# Mutating a minibinder against a bacterial DUF3862 domain-containing protein

The target is a bacterial DUF3862 domain-containing protein: MANSIKALSLAAVTSLLLTGCNKVTQENFEKIEVAMAYSDVTTIIGEPDNCESLSLFKNCFWGDNKKQISIKFVDDKVTLKTSKGLTP

The starting binder is: SDNEEDDEIVRAFALFLKEIFEAAANAEEEDDEEYHAEFDPAIVKKQFSKAIDKIKNKKLLAKHLKALLDYVKKEGMPKEFEDIVKALIAKAEQ

Folding the sequences together gives this model.
Amino acid sequence: MANSIKALSLAAVTSLLLTGCNKVTQENFEKIEVAMAYSDVTTIIGEPDNCESLSLFKNCFWGDNKKQISIKFVDDKVTLKTSKGLTP
Amino acid sequence: SDNEEDDEIVRAFALFLKEIFEAAANAEEEDDEEYHAEFDPAIVKKQFSKAIDKIKNKKLLAKHLKALLDYVKKEGMPKEFEDIVKALIAKAEQ
Repeated sequence: MANSIKALSLAAVTSLLLTGCNKVTQENFEKIEVAMAYSDVTTIIGEPDNCESLSLFKNCFWGDNKKQISIKFVDDKVTLKTSKGLTP
Repeated sequence: SDNEEDDEIVRAFALFLKEIFEAAANAEEEDDEEYHAEFDPAIVKKQFSKAIDKIKNKKLLAKHLKALLDYVKKEGMPKEFEDIVKALIAKAEQ
């Protein structure tokens, strides 16, 4: 009868799974290599949430107090990479 | 001025290196599986050695690096860190 109006499968538009990708992960931390250029790092984990730099020295941060990656760059190259909270 | 900017760069050099050494030393003693730090002593030495070429006030740099060497010794950090700082002092004094 007219109850077929319940063709509300329009609510099946759940392709929103593409939003909110988290790149601050152990897998991505492991892809970052010492001596890697800054631009290669941002290709892996995206733009940093903040950076502080003076001349050759750059310190960048991704994530928050619970899950984070911190990278020190000297002359555009990864010199120290650190992570917190990325392993279960 | 150039002099004030170069002094800031010299202090940043020494501080950056100190923080790298501290992070490395803490990672070796840290039992928290949630904290990881990675660096390569040979690459640190190479990168900071090249950075010396871009610093004008090498005399001031050597002064700060000698203070860093004393700190590294006092803290009982790995001998390799001392050797890195000694090599950087030698280059700054060339």

Every structure and binding outcome here is computed rather than measured.

Trial 1. Versus the starting design, a binder with glutamate 19 to tryptophan and phenylalanine 48 to tyrosine is predicted to bind worse. In the binder's first helix, Trp19 still touches target Lys72 but cannot form glutamate's salt bridge. Tyr48, in the second helix, keeps target Val74 and adds Phe57, while binder Ile20 loses Lys72. Either mutation could be responsible, and neither is kept.

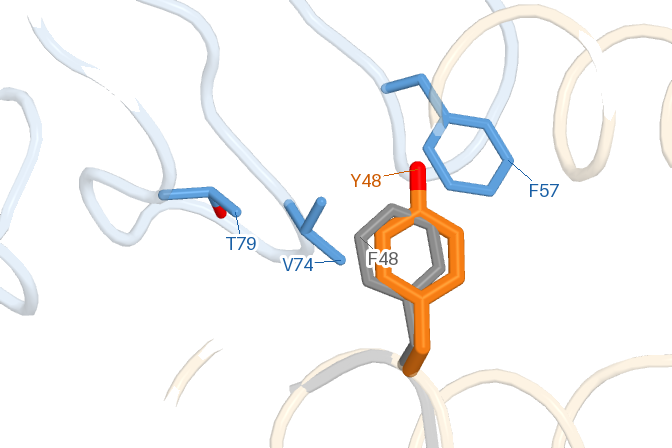
Phenylalanine 48 to tyrosine near target Phe57, Val74 and Thr79, with the old side chain gray, the new one orange and target residues blue. The close-ups each come from a single predicted structure, whose polar contacts are dashed; the description keeps to bonds found in a majority of the models.

Trial 2. Alanine 12 to isoleucine and alanine 23 to tyrosine are expected to leave affinity intact. Ile12 rests on target Phe57 as alanine did, and Tyr23 extends from target Leu80 to Thr82. Both first-helix sites seem to have room, but the extra bulk brings no clear gain, so the starting design stays.

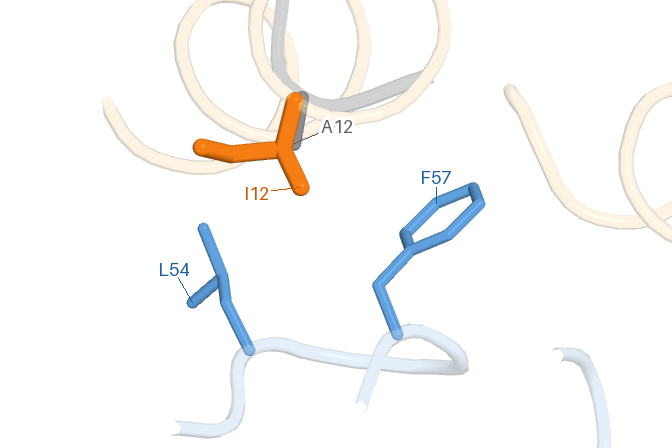
Alanine 12 to isoleucine beside target Leu54 and Phe57.

Trial 3. Should the binder carry phenylalanine 16 to asparagine, isoleucine 20 to threonine and histidine 36 to lysine, its predicted affinity will rise. Phe16 lay across target Phe57, Lys58, Asn59, Lys72 and Val74. Asn16 keeps Phe57 and hydrogen-bonds to Asn59 and Lys72, so a small amide may suit this partly polar patch. Thr20 gives up target Lys72 and Thr79 but retains Leu80. In the binder's strand, Lys36 preserves the backbone hydrogen bond to target Ser83 and adds contact with Phe29. The credit cannot be divided, and all three are carried forward.

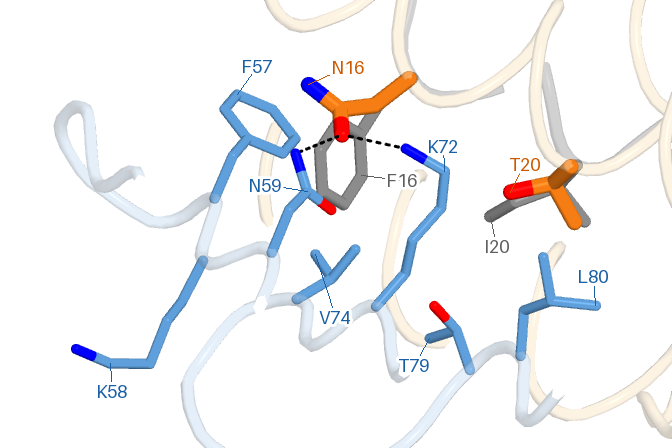
Phenylalanine 16 to asparagine and isoleucine 20 to threonine, with target Phe57, Asn59, Lys72 and Leu80.

Trial 4. Alanine 12 to isoleucine with alanine 51 to serine, compared with the best design so far, produces equivalent predicted binding. Ile12 again meets target Phe57, and Ser51, like alanine, only grazes Leu56, Phe57 and Val74. Binder Asn16 loses its hydrogen bond to target Lys72 at no evident cost. The pair is set aside.

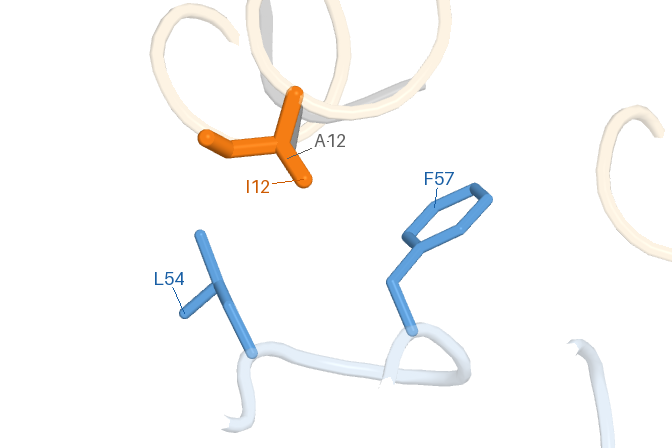
Alanine 12 to isoleucine next to target Leu54 and Phe57.

Trial 5. Versus the best design so far, a binder with glutamate 34 to aspartate and phenylalanine 39 to methionine is predicted to bind better. These loop residues flank the binder's strand. Asp34 gives up packing on target Gly85 and Thr87, keeps the backbone hydrogen bond with Gly85 and adds a second bond to that residue's backbone. The shorter side chain may place its carboxylate more suitably. Flexible Met39 takes over the ring's contact with target Leu80. Either could supply the gain, and both are carried forward.

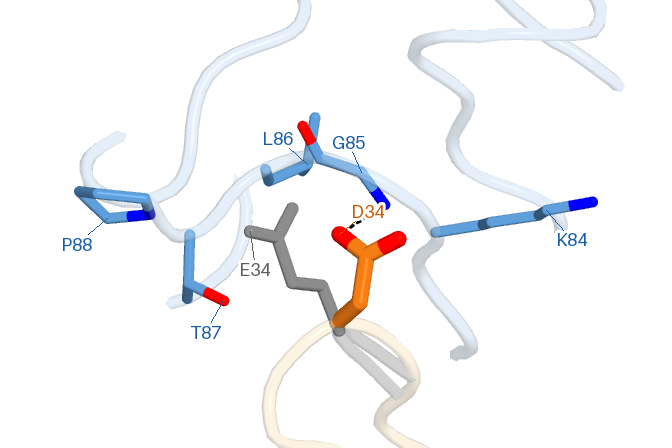
Glutamate 34 to aspartate beside target Lys84, Gly85 and Thr87.

Trial 6. Isoleucine 9 to leucine and glutamine 47 to glutamate are expected to preserve affinity. Leu9 trades target Ser55 for Phe57. In the second helix, Gln47 hydrogen-bonded to target Thr79 and the backbone of Val78. Glu47 loses both bonds and sits near the like-charged target Asp75, yet still packs against Val74 and Thr79, which may be enough. Neither mutation is kept.

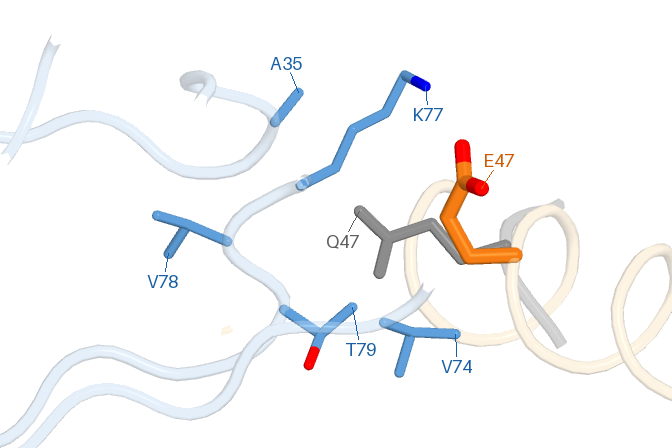
Glutamine 47 to glutamate among target Val74, Lys77, Val78 and Thr79.

Trial 7. Should the binder carry isoleucine 43 to valine and glutamine 47 to glutamate, its predicted affinity will hold steady. Val43, one carbon smaller, still covers target Val34 and Ala35. Glu47 again lacks glutamine's hydrogen bonds but now touches target Lys77, a plausible neighbor for an acid. The best design so far stands.

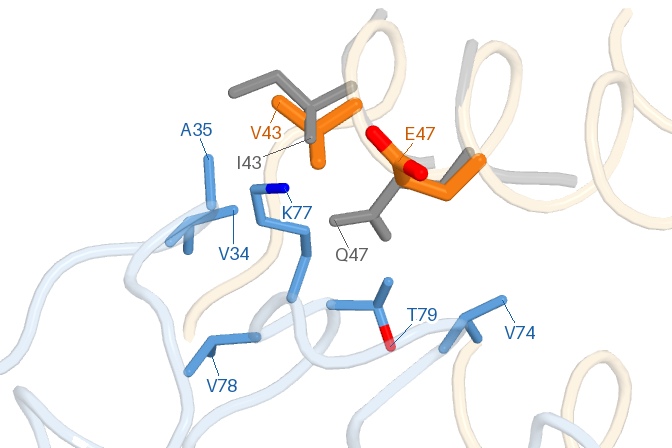
Glutamine 47 to glutamate and isoleucine 43 to valine, with target Val34, Ala35, Val74, Lys77 and Thr79.

Trial 8. Alanine 42 to lysine with glutamine 47 to glutamate produces equivalent modelled binding. Neither alanine nor lysine at binder position 42 makes lasting contact with the target, which probably explains why the new charge is tolerated. Glu47 lies against target Val74, Lys77 and Thr79. Nothing is carried forward.

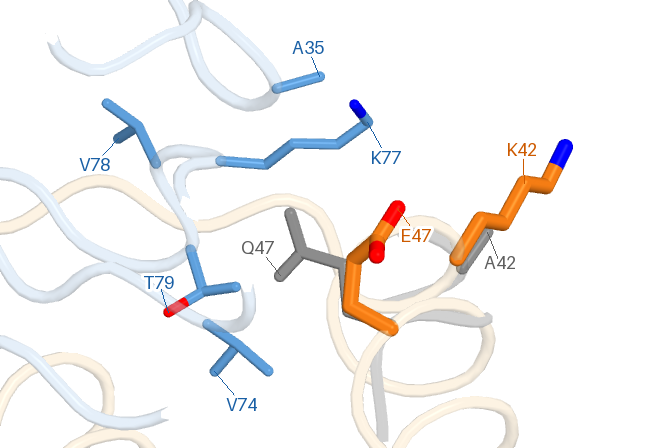
Glutamine 47 to glutamate and alanine 42 to lysine, with target Val74, Lys77 and Thr79.

Trial 9. A binder combining isoleucine 9 to leucine, isoleucine 43 to valine and glutamine 47 to glutamate is predicted to bind as well as the best design so far. Leu9 meets target Phe57, Val43 and Glu47 sit as in trial 7, and binder Met39 loses target Leu80. Mutations tolerated in pairs add up to no gain and are dropped.

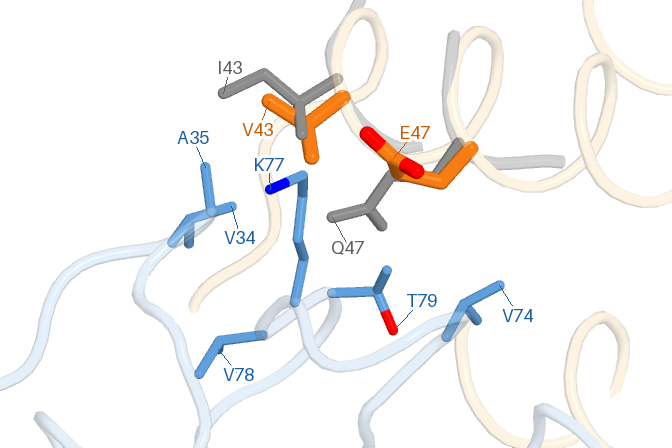
Glutamine 47 to glutamate and isoleucine 43 to valine near target Val34, Ala35, Val74 and Thr79.

Trial 10. Aspartate 34 to glutamine, methionine 39 to asparagine and glutamine 47 to tryptophan are expected to lower affinity sharply. Gln34 keeps the backbone bond with target Gly85 but swaps aspartate's extra bond for one to Thr87. Asn39 puts a polar group against hydrophobic target Leu80. Trp47 touches target Val74 and Lys77 but loses both hydrogen bonds and, unlike glutamate, all contact with Thr79. Any of these could contribute, and all are discarded.

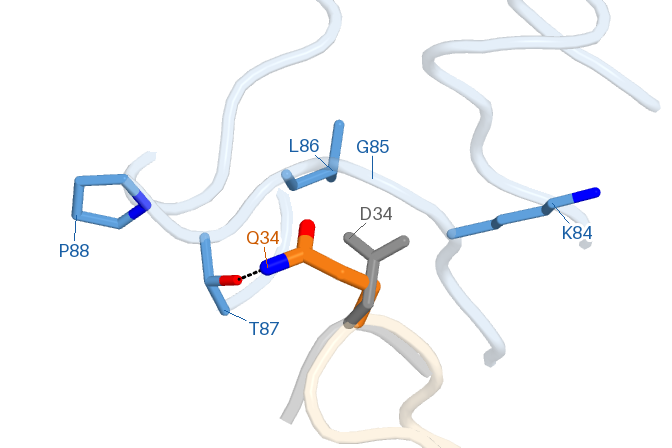
Aspartate 34 to glutamine beside target Gly85 and Thr87.

Trial 11. Should the binder carry alanine 12 to tryptophan and glutamate 19 to isoleucine, its computed affinity will stay level. Trp12 keeps target Leu54 and Phe57 and spreads onto Glu52 and Ser53. Ile19 touches target Lys72 without a salt bridge. Unless the tryptophan compensates, that bridge is dispensable, so its loss may not explain trial 1. Neither mutation is adopted.

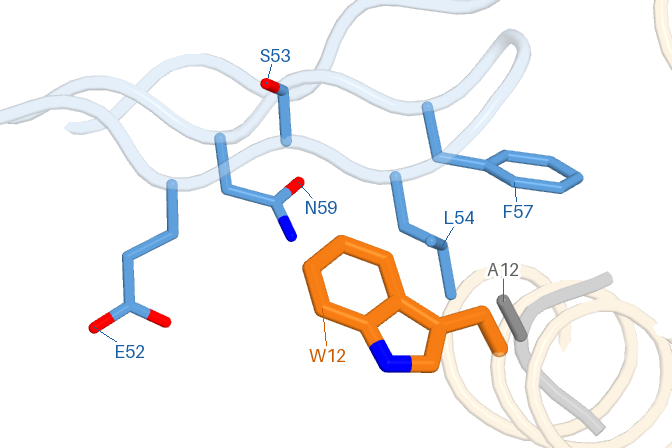
Alanine 12 to tryptophan with target Glu52, Ser53, Leu54 and Phe57.

Trial 12. Glutamine 47 to glutamate, isoleucine 52 to valine and lysine 86 to glutamate together produce equivalent predicted binding. Binder positions 52 and 86 have no persistent target contact before or after, so even a charge reversal appears harmless. Glu47 again exchanges its hydrogen bonds for contact with target Lys77. The design stays as it was.

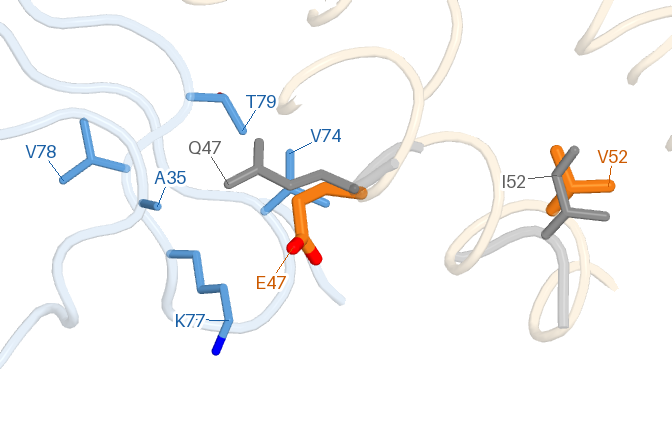
Glutamine 47 to glutamate and isoleucine 52 to valine, with target Val74, Lys77 and Thr79.

Trial 13. Versus the best design so far, a binder with aspartate 34 to valine and lysine 36 to serine is predicted to bind far worse. Asp34 held target Gly85, while Lys36 lay against Gln26 and Phe29 and paired with the backbone of Ser83. Neither replacement keeps a stable contact. Binder Met39 also loses target Leu80, and Gln47 loses its hydrogen bonds. Since backbone bonds vanish too, these side chains may help hold the strand in place. Both mutations are rejected.

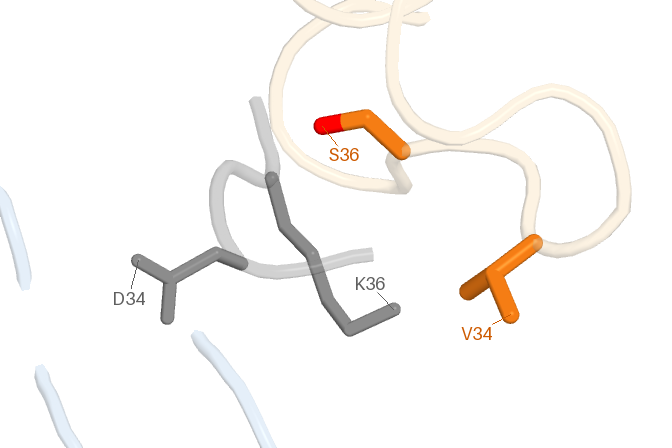
Lysine 36 to serine and aspartate 34 to valine, with the old binder laid onto the new pose and no target residue near enough to draw.

Trial 14. Asparagine 16 to tryptophan and lysine 36 to glutamine are expected to lower affinity greatly. Trp16 still hydrogen-bonds to target Asn59 but loses Phe57 and merely packs against Lys72. Gln36 only brushes target Thr82 and Ser83, without the backbone bond. The binder shifts, and its Glu19 parts from target Lys72. Bulk at 16, a loosened strand or both may be the cause, and the pair is dropped.

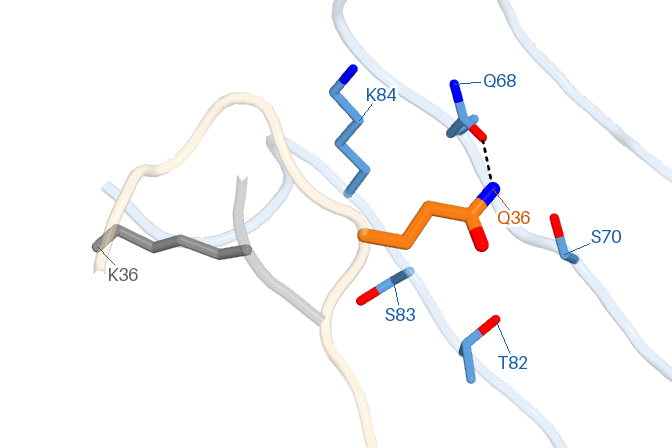
Lysine 36 to glutamine near target Thr82, Ser83 and Lys84, with the old binder laid onto the new pose.

Trial 15. Should the binder carry phenylalanine 13 to lysine and glutamate 38 to glutamine, its predicted affinity will fall steeply. Phe13 packed against target Phe57, and Glu38 held Lys81 through both a backbone hydrogen bond and a salt bridge. The binder now docks differently, with Lys13 against target Val74 and Thr79, and Gln38 by Phe29, Thr82 and Ser83. The aromatic contact, the charge pair or both probably anchor the earlier arrangement. Neither mutation is kept.

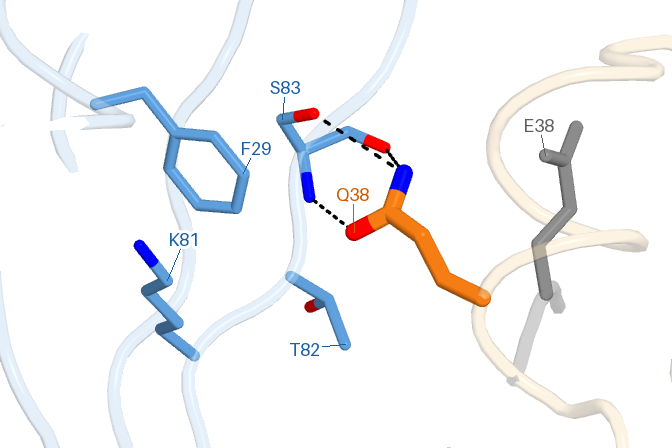
Glutamate 38 to glutamine with target Phe29, Lys81, Thr82 and Ser83, the old binder laid onto the new pose.

Trial 16. Glutamate 5 to methionine with glutamine 47 to glutamate, compared with the best design so far, produces equivalent modelled binding. Glu5 had no regular target contact, and Met5 scarcely reaches target Leu54, apparently too little to matter. Glu47 sits against target Val74, Lys77 and Thr79. Both are set aside.

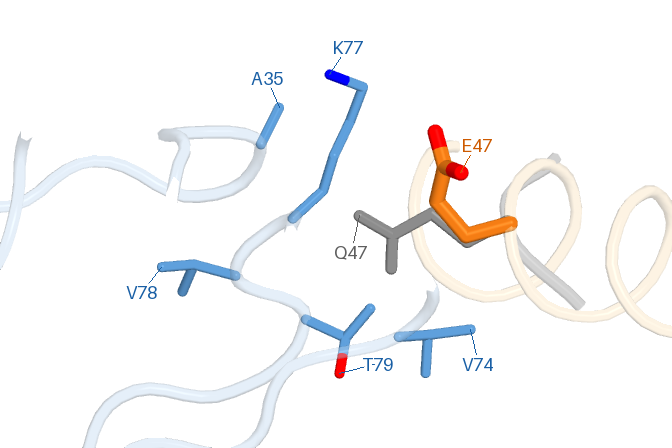
Glutamine 47 to glutamate near target Val74, Lys77 and Thr79.

Trial 17. A binder with asparagine 16 to histidine, aspartate 34 to serine and lysine 36 to proline is predicted to bind worse than the best design so far. His16 touches target Phe57, Lys58 and Lys72, but replaces the hydrogen bonds to Asn59 and Lys72 with one to the backbone of Phe73. Ser34 and Pro36 barely reach the target, and the bonds to its Gly85 and Ser83 disappear. Proline has no backbone NH to donate, so weakened strand pairing is a plausible cause. All three are discarded.

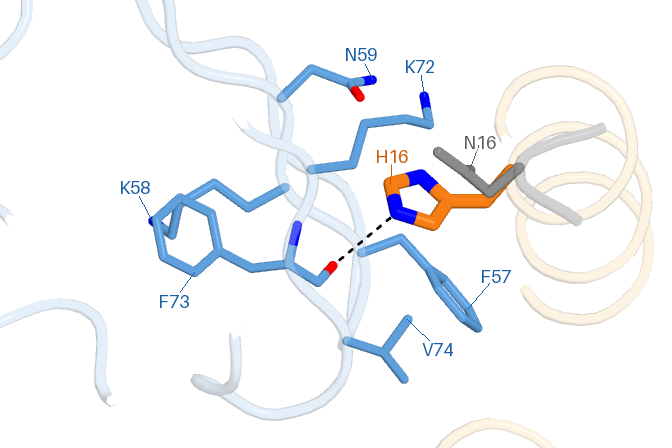
Asparagine 16 to histidine among target Phe57, Lys58, Asn59, Lys72 and Phe73.

Trial 18. Aspartate 7 to asparagine and glutamine 47 to glutamate are expected to leave affinity unchanged. Binder position 7 makes no lasting contact in either form, so this is nearly a test of Glu47 alone. It retains target Val74 and Thr79, suggesting again that glutamine's hydrogen bonds are replaceable. Nothing is carried forward.

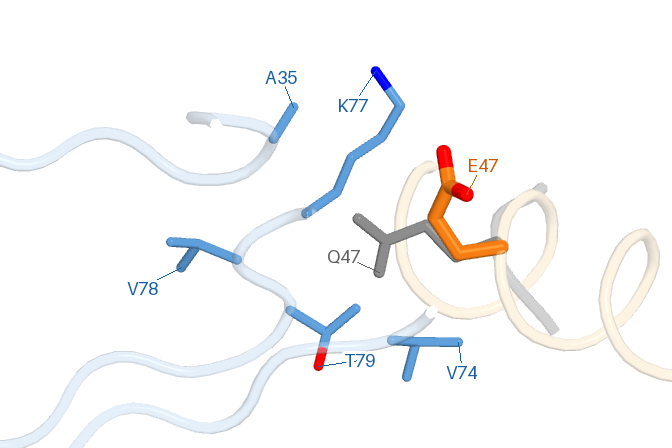
Glutamine 47 to glutamate beside target Val74, Val78 and Thr79.

Trial 19. Should the binder carry glutamate 8 to lysine, isoleucine 9 to leucine and alanine 12 to threonine, its predicted affinity will hold steady. Lys8 keeps target Leu54, Thr12 keeps Leu54 and Phe57, and Leu9 adds both to its contact with Ser55. The salt bridge to target Asp75 passes from binder Lys54 to Lys50. This end of the first helix seems permissive, but the mutations are not adopted.

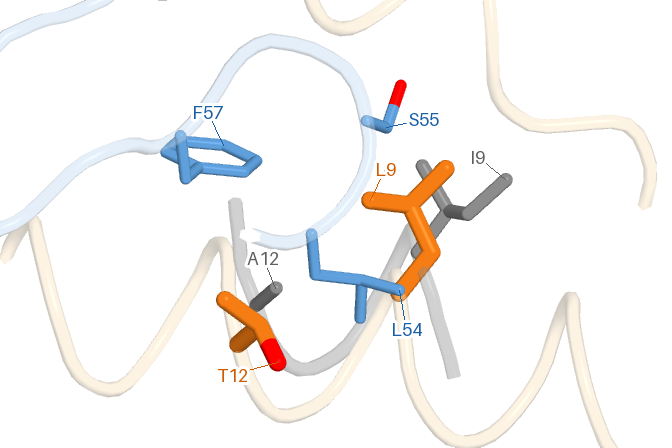
Isoleucine 9 to leucine and alanine 12 to threonine, with target Leu54, Ser55 and Phe57.

The best design overall comes from trial 5 and is predicted to bind better than the start. It carries Asn16, Thr20, Asp34, Lys36 and Met39: SDNEEDDEIVRAFALNLKETFEAAANAEEEDDEDYKAEMDPAIVKKQFSKAIDKIKNKKLLAKHLKALLDYVKKEGMPKEFEDIVKALIAKAEQ

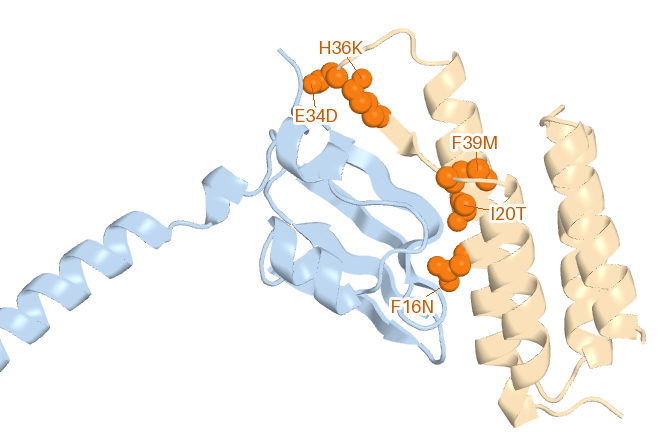
The final complex, with the target pale blue, the binder pale orange and side chains that differ from the start as orange spheres.

The predictions favor a binder whose short strand and preceding loop pair with the target's backbone at Lys81, Ser83 and Gly85. The preferred binder residues there are aspartate at 34, lysine at 36 to reach target Gln26 and Phe29, and glutamate at 38 opposite target Lys81. Methionine at 39 supplies a flexible hydrophobic contact with target Leu80.

On the binder's helices, the models favor phenylalanine at 13 against target Phe57, a small amide at 16 for target Asn59 and Lys72, and threonine at 20. Position 43 takes isoleucine or valine against target Val34 and Ala35, and position 47 takes glutamine or glutamate against target Val74 and Thr79. Binder positions 8, 9, 12 and 23 tolerate change without a predicted gain.

The changes to avoid are those that detach binder positions 34 and 36, along with large rings at 16 or 47, asparagine at 39, lysine at 13, loss of the acid at 38, and Trp19 paired with Tyr48. Every trial changed several residues, so these preferences are inferences from combinations.